Q: The target is a type II toxin-antitoxin system VapC family toxin from an Acidobacteriota bacterium.

Target sequence: MSKPTSVLDSSAILAVLNAENGATNVEPLLSRSIVSSVNVAEVLTKLVERNISLKNALENFLKLGLKIVEFDVNQAAKVAELRPVTKHLGLSLGDRSCLSLAISENITAVTADKIWSSLNLCKVKVIR

Starting minibinder sequence: MRSREEIIRLARELARVNEELFRFVKTGFPDSPESRREFLRLFRLQLRLVSRLMEAVEREEREA

This is the structural model for those sequences.
Amino acid sequence: MSKPTSVLDSSAILAVLNAENGATNVEPLLSRSIVSSVNVAEVLTKLVERNISLKNALENFLKLGLKIVEFDVNQAAKVAELRPVTKHLGLSLGDRSCLSLAISENITAVTADKIWSSLNLCKVKVIR
Amino acid sequence: MRSREEIIRLARELARVNEELFRFVKTGFPDSPESRREFLRLFRLQLRLVSRLMEAVEREEREA
Repeated sequence: MSKPTSVLDSSAILAVLNAENGATNVEPLLSRSIVSSVNVAEVLTKLVERNISLKNALENFLKLGLKIVEFDVNQAAKVAELRPVTKHLGLSLGDRSCLSLAISENITAVTADKIWSSLNLCKVKVIR
Repeated sequence: MRSREEIIRLARELARVNEELFRFVKTGFPDSPESRREFLRLFRLQLRLVSRLMEAVEREEREA
């Protein structure tokens, strides 16, 4: 099991699923990336809203090749710690969950949201 | 009437895509770049076909 190179936020994963601009920058990373279970919940919610059964959405999601990191109380504390330094950008719980993993693992956070490029918390790859 | 024909066509396309995705379930994780690209193509297509089918069904219900 190789060390992951990236943490993907929900927007990067959705860009892949929707074939949005920048998806081709994420596709080669899928087998080497981790994702917080908070971001997984966001993606699965979007798929359910699009009338994909939860069973189908989860089965297909798991075949994307991402390693899912379960969200625990230590991560919750790190996410809360990020609020003051990210407040001006309006980053969600899911955004801060992705960032907290990138910081703790010392790897790149991958996002479709250009606002993240102004952060000085970790390496950020903006895919479009 | 055209909505009904479209519903049938979309349902057949979705069934074919679902069958191909089911093959990935039976063979496990797509472990080559080529199989990952094919899986992703099918998953994207499934998502679009479901959306289009739901739109066609809703249109048919409004016309009834």

A: All structures and outcomes here are computed predictions, untested by experiment.

Q: The first round makes F24->L, V25->Q and L47->F in the binder. What's the binding verdict?

A: Unfavorable: predicted binding is weaker, so the starting design remains the reference, the best so far. Binder F24 and V25, in helix 1, originally rest against target K63, while binder L47, in helix 2, meets target L47, R50 and I52. The variant has no reliable placement, and no single mutation can be blamed.

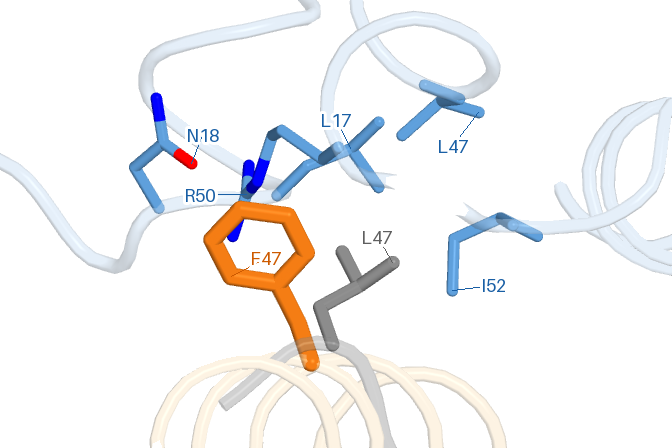
Binder L47->F overlaid on the earlier pose, with the old side chain gray, the new one orange, and target residues including L47, R50 and I52 blue. Only one of the repeated predictions is pictured each time, with dashes for its possible hydrogen bonds; the text goes by what most predictions agree on, which may be fewer bonds.

Q: Gain, loss or no change from L21->R?

A: A predicted loss. Binder L21, in helix 1, only grazes target N60, yet with arginine the binding arrangement becomes uncertain. That faint contact explains little, though a long, charged side chain might disturb the binder's own packing.

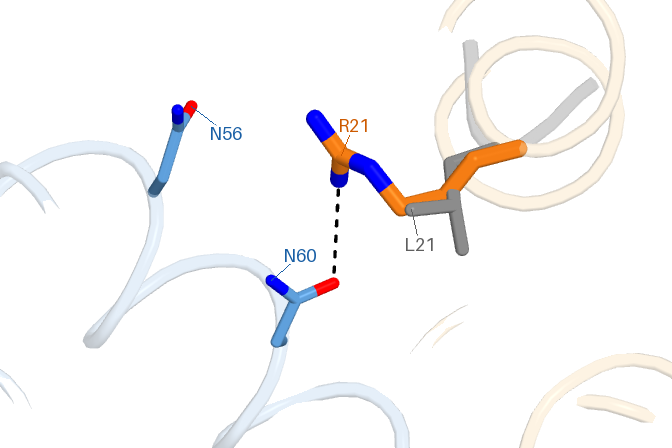
Binder L21->R near target N56 and N60.

Q: I need a binder at least as good as the reference. Does F39->L clear that bar?

A: No, it is predicted to fall short. The ring of binder F39, in helix 2, lies against target N60 and K63. Leucine is still hydrophobic but lacks that flat face, and the variant cannot be placed with confidence.

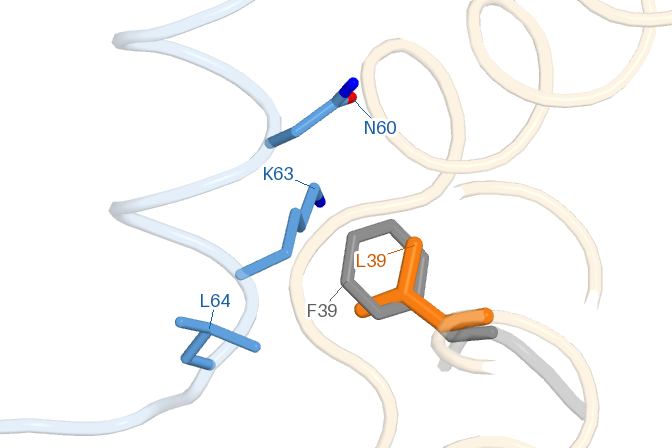
Binder F39->L beside target N60, K63 and L64.

Q: Explain what F39->Y does to binding.

A: It impairs predicted binding. Tyrosine retains the ring that meets target N60 and K63, but no dependable complex emerges. Its added hydroxyl may be hard to accommodate there.

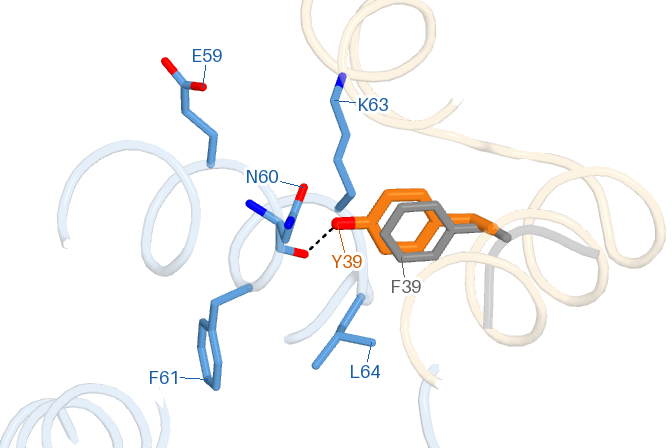
Binder F39->Y with target residues including E59, N60 and K63.

Q: What's the verdict on F29->V, F39->Q and F43->I together?

A: Unfavorable: binding is expected to weaken. In the reference, binder loop residue F29 touches target K63, L64 and G65, binder F39 meets target N60 and K63, and binder F43, in helix 2, meets target L17 and N60. Removing all these rings leaves the pose unresolved, and their separate effects cannot be read from this round.

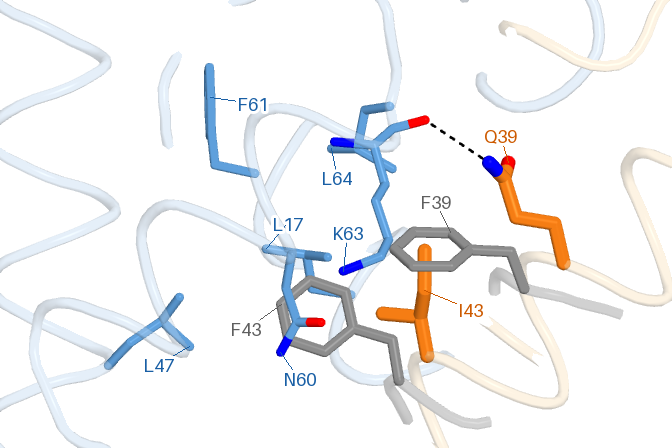
Binder F43->I and F39->Q near target L17, N60, K63 and L64.

Q: Is F39->V a gain, a loss or no change?

A: Essentially no predicted change, so the reference keeps F39. Valine holds on to target K63 but leaves N60. Elsewhere, binder L21, V25 and L40 pick up target N60, E59 and L64 respectively, while binder F29 loses target G65 and binder P30 loses target K63. These shifts may offset the missing ring, though why leucine cannot do likewise is unclear.

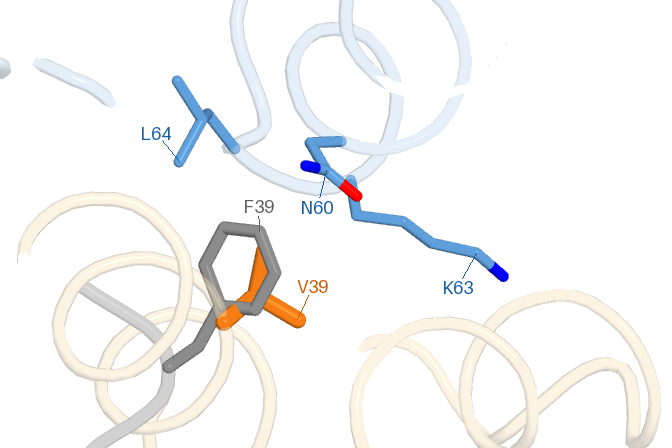
Binder F39->V beside target N60, K63 and L64.

Q: Is the S35->D variant at least as good as the reference?

A: Yes, it roughly matches it in the prediction, but is not carried forward. Neither serine nor aspartate at this helix 2 position makes lasting contact with the target, which probably explains why the added negative charge matters so little.

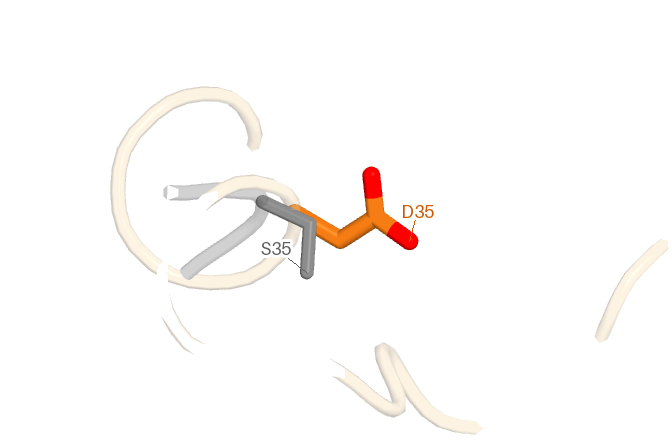
Binder S35->D, with no target residue close enough to show.

Q: What does F39->R do to binding?

A: It impairs modelled binding. The ring against target N60 and K63 gives way to a flexible, positive side chain, and the binder's position becomes uncertain. Repulsion from the similarly charged lysine is a plausible cause.

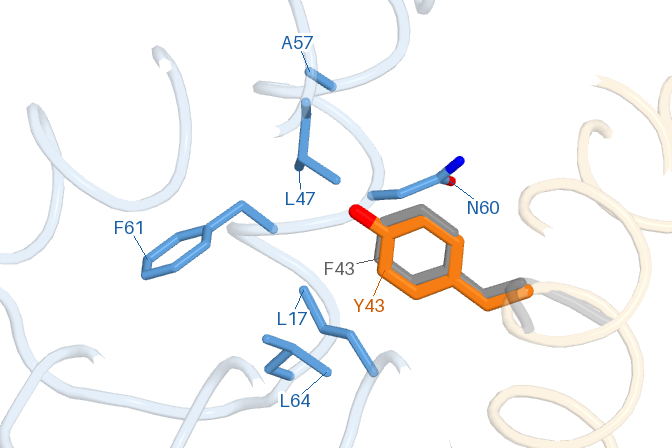
Binder F43->Y among target L17, L47, A57, N60, F61 and L64.Q: Just before F39->R comes a round with F43->Y. What's the verdict there?

A: Unfavorable: like F39->R, it weakens predicted binding. Binder F43 sits against target L17 and N60, and the tyrosine variant finds no trustworthy pose. Its hydroxyl may be costly to bury near the target's hydrophobic side chains.

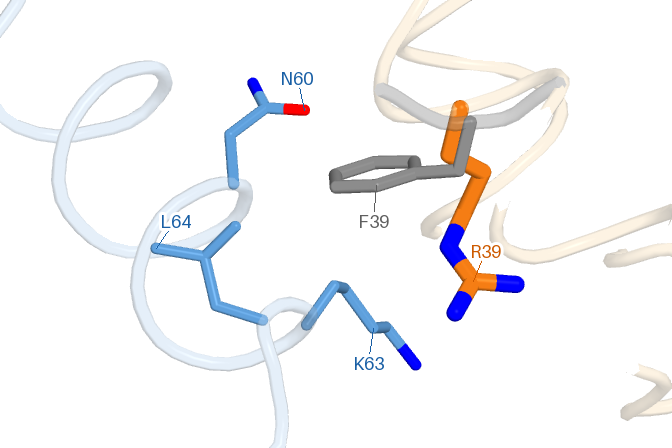
Binder F39->R beside target N60, K63 and L64.

Q: Gain, loss or no change from R44->W?

A: A computed loss. Binder R44, in helix 2, hydrogen-bonds to the backbone of target V16, touches target L17 and A19, and forms a salt bridge with target E27. With tryptophan the complex is poorly defined, perhaps because its rigid bulk cannot reproduce that backbone bond.

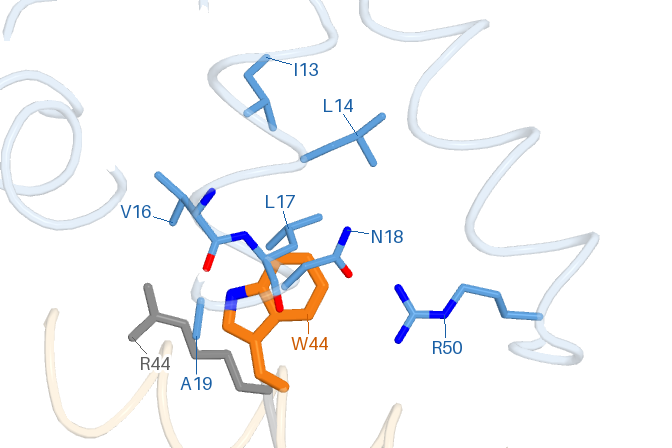
Binder R44->W overlaid on the earlier pose, near target V16, L17 and A19.

Q: Does F43->L match or beat the reference?

A: No, its predicted binding falls short. Leucine replaces the ring that meets target L17 and N60, and the binder has no clear seat on the target. Hydrophobic character alone seems insufficient here, so size or shape probably matters too.

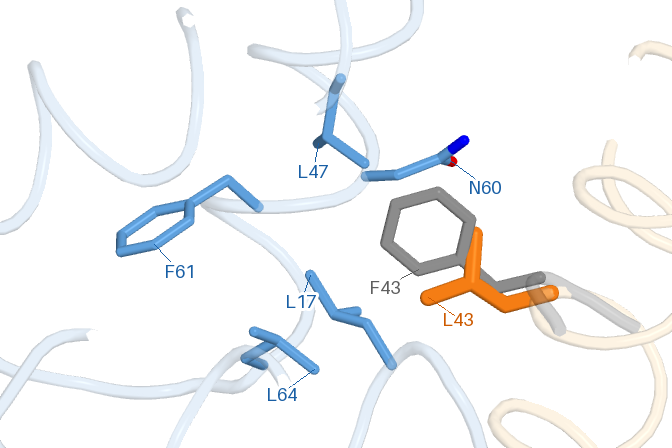
Binder F43->L among target L17, L47, N60, F61 and L64.

Q: Explain what R44->Q does to binding.

A: It enhances predicted binding, and this variant becomes the reference. Glutamine keeps the hydrogen bond to the backbone of target V16 and the contact with target L17, while giving up target A19 and the salt bridge to E27. The charge pair therefore looks dispensable, and a shorter, neutral hydrogen-bond donor may fit this spot more comfortably.

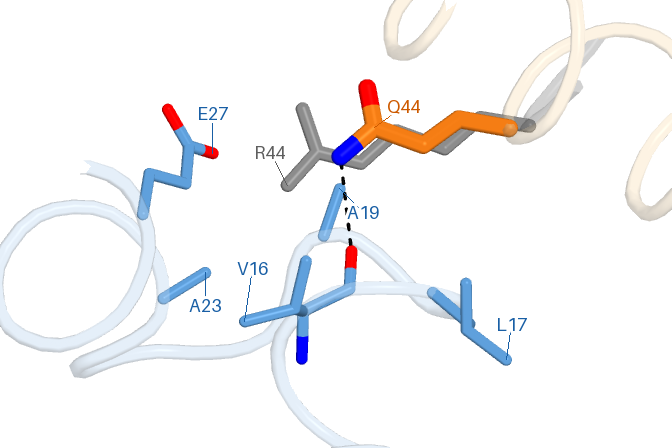
Binder R44->Q near target V16, L17, A19 and E27.

Q: What's the verdict on adding F43->W?

A: Favorable: modelled binding is stronger, and W43 joins Q44 in the reference. Just before this mutation, binder F43 touches target L17, N60 and L64. Tryptophan retains these and also reaches target L47 and F61. Its broader ring system probably fills this largely hydrophobic patch better than phenylalanine or leucine, without the hydroxyl that tyrosine brings.

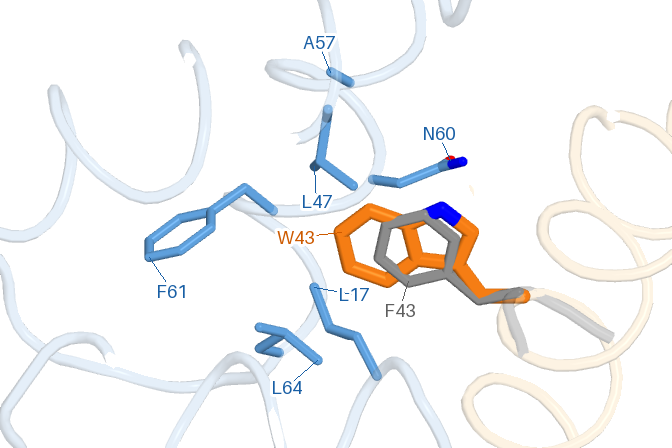
Binder F43->W among target L17, L47, N60, F61 and L64.

Q: Does L40->M bring a gain, a loss or no change?

A: A predicted loss. Binder L40, in helix 2, nestles against target V16 and E27, whereas methionine retains only V16. Branched leucine may match this surface better than the more flexible, unbranched chain.

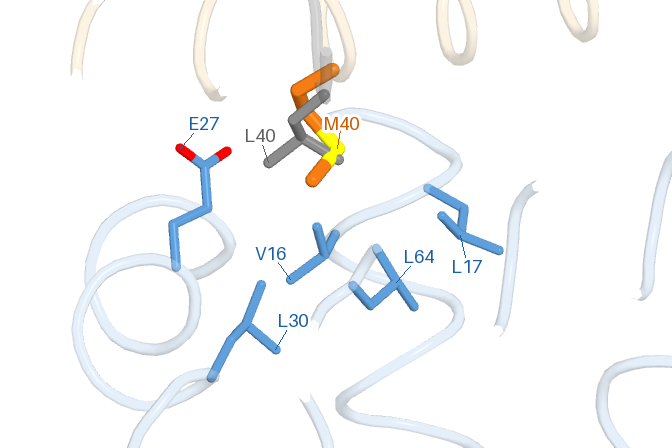
Binder L40->M near target V16, L17 and E27.

Q: With the reference as the bar, does F29->V on its own clear it?

A: Yes, it is predicted to surpass it, and becomes the new reference. By now binder F29 touches only target K63. Valine keeps that contact and adds target G65, while binder F24 and P30 also settle against K63. A smaller residue may let the loop sit closer. The same mutation is part of the earlier losing trio, which shows that a group's result need not hold for each member in another background.

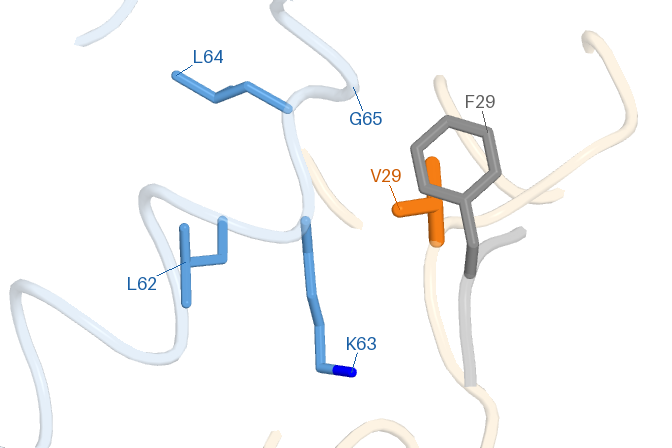
Binder F29->V beside target L62, K63, L64 and G65.

Q: What do Q44->N, L47->M and M54->A together do to binding?

A: They impair predicted binding severely. In the reference, binder Q44 bonds to the backbone of target V16 and touches L17, binder L47 meets target L17, L47 and I52, and binder M54, further along helix 2, meets target N51. The variant has no credible bound arrangement. Asparagine may be too short for the backbone bond, and alanine offers little packing surface, but no mutation is isolated.

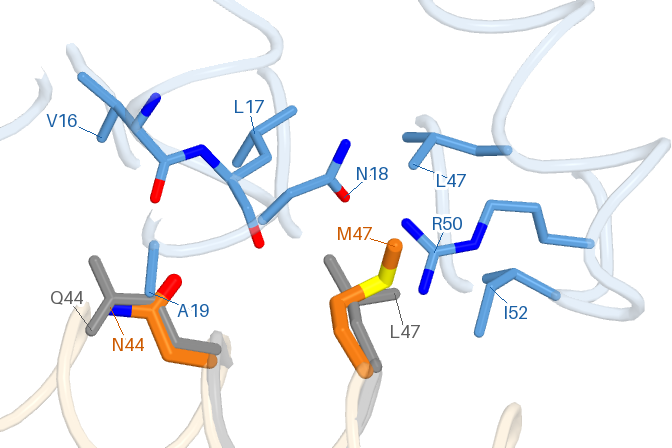
Binder L47->M and Q44->N near target V16, L17, L47 and I52.

Q: What's the binding verdict on Q44->E?

A: Unfavorable: weaker binding is expected. Glutamate loses the backbone bond to target V16 and the contact with L17, touching target N18 and A19 instead. It resembles glutamine in shape, but its charged carboxylate cannot donate a hydrogen bond to a backbone carbonyl, which is a likely reason.

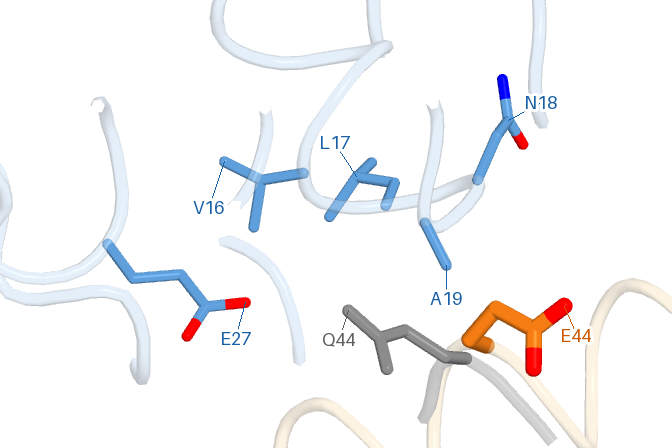
Binder Q44->E near target V16, L17, N18 and A19.

Q: Gain, loss or no change from R36->K, L47->I and M54->Y?

A: A predicted gain, and all are kept. In helix 2, binder K36 just brushes target S31, where arginine has no persistent contact. Binder I47 retains target L47 but leaves L17 and I52, and binder Y54 meets target N51 as methionine does.

Elsewhere, binder W43 adds target A57, and binder S51 gains a hydrogen bond to target R50. Backbone hydrogen bonds from binder F24 and G28 to target K63 disappear, as does the contact of binder V29 with target G65. Helix 2 may seat better at some cost around the loop, but no single mutation can take the credit.

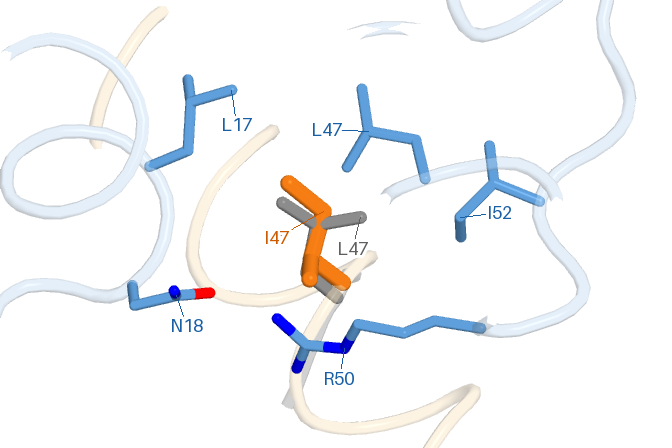
Binder L47->I near target L17, L47, R50 and I52.

Q: Which design is best overall?

A: The one carrying F29->V, R36->K, F43->W, R44->Q, L47->I and M54->Y. Its predicted binding is far better than the starting design's, and its interface is modelled with confidence.

Final sequence: MRSREEIIRLARELARVNEELFRFVKTGVPDSPESKREFLRLWQLQIRLVSRLYEAVEREEREA

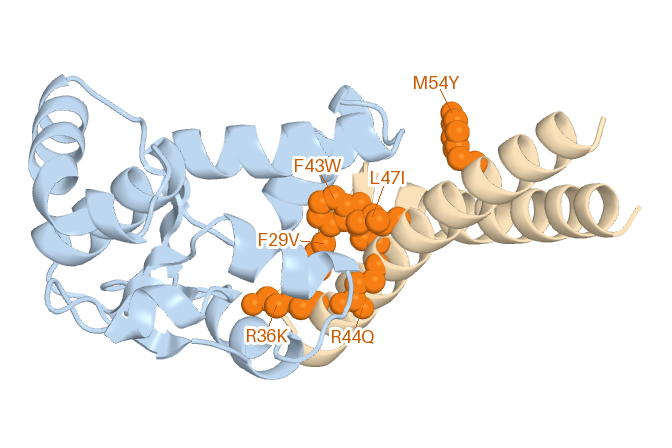
The whole final complex, with the target pale blue, the binder pale orange and side chains that differ from the start as orange spheres.

Q: What does this target want from a binder?

A: The predictions favor an interface carried mainly by helix 2. At binder position 43 they favor tryptophan, spread across target L17, L47, A57, N60, F61 and L64, and disfavor leucine and tyrosine. At position 44 they favor glutamine, a neutral donor to the backbone of target V16, over arginine, glutamate or tryptophan.

Nearby, binder position 40 does better with leucine than methionine against target V16 and E27. Position 39, beside target K63, accepts phenylalanine or valine, while leucine, tyrosine and arginine fare worse. In the binder's loop, valine is preferred to phenylalanine at 29, and in helix 1 arginine is best avoided at 21.

The best model also has hydrogen bonds from binder Q46 and S51 to target N56 and R50, binder F24 against target K63, and binder I47, V50 and Y54 covering the patch formed by target L47, N51 and I52. These belong to the favored arrangement, though their individual worth is untested.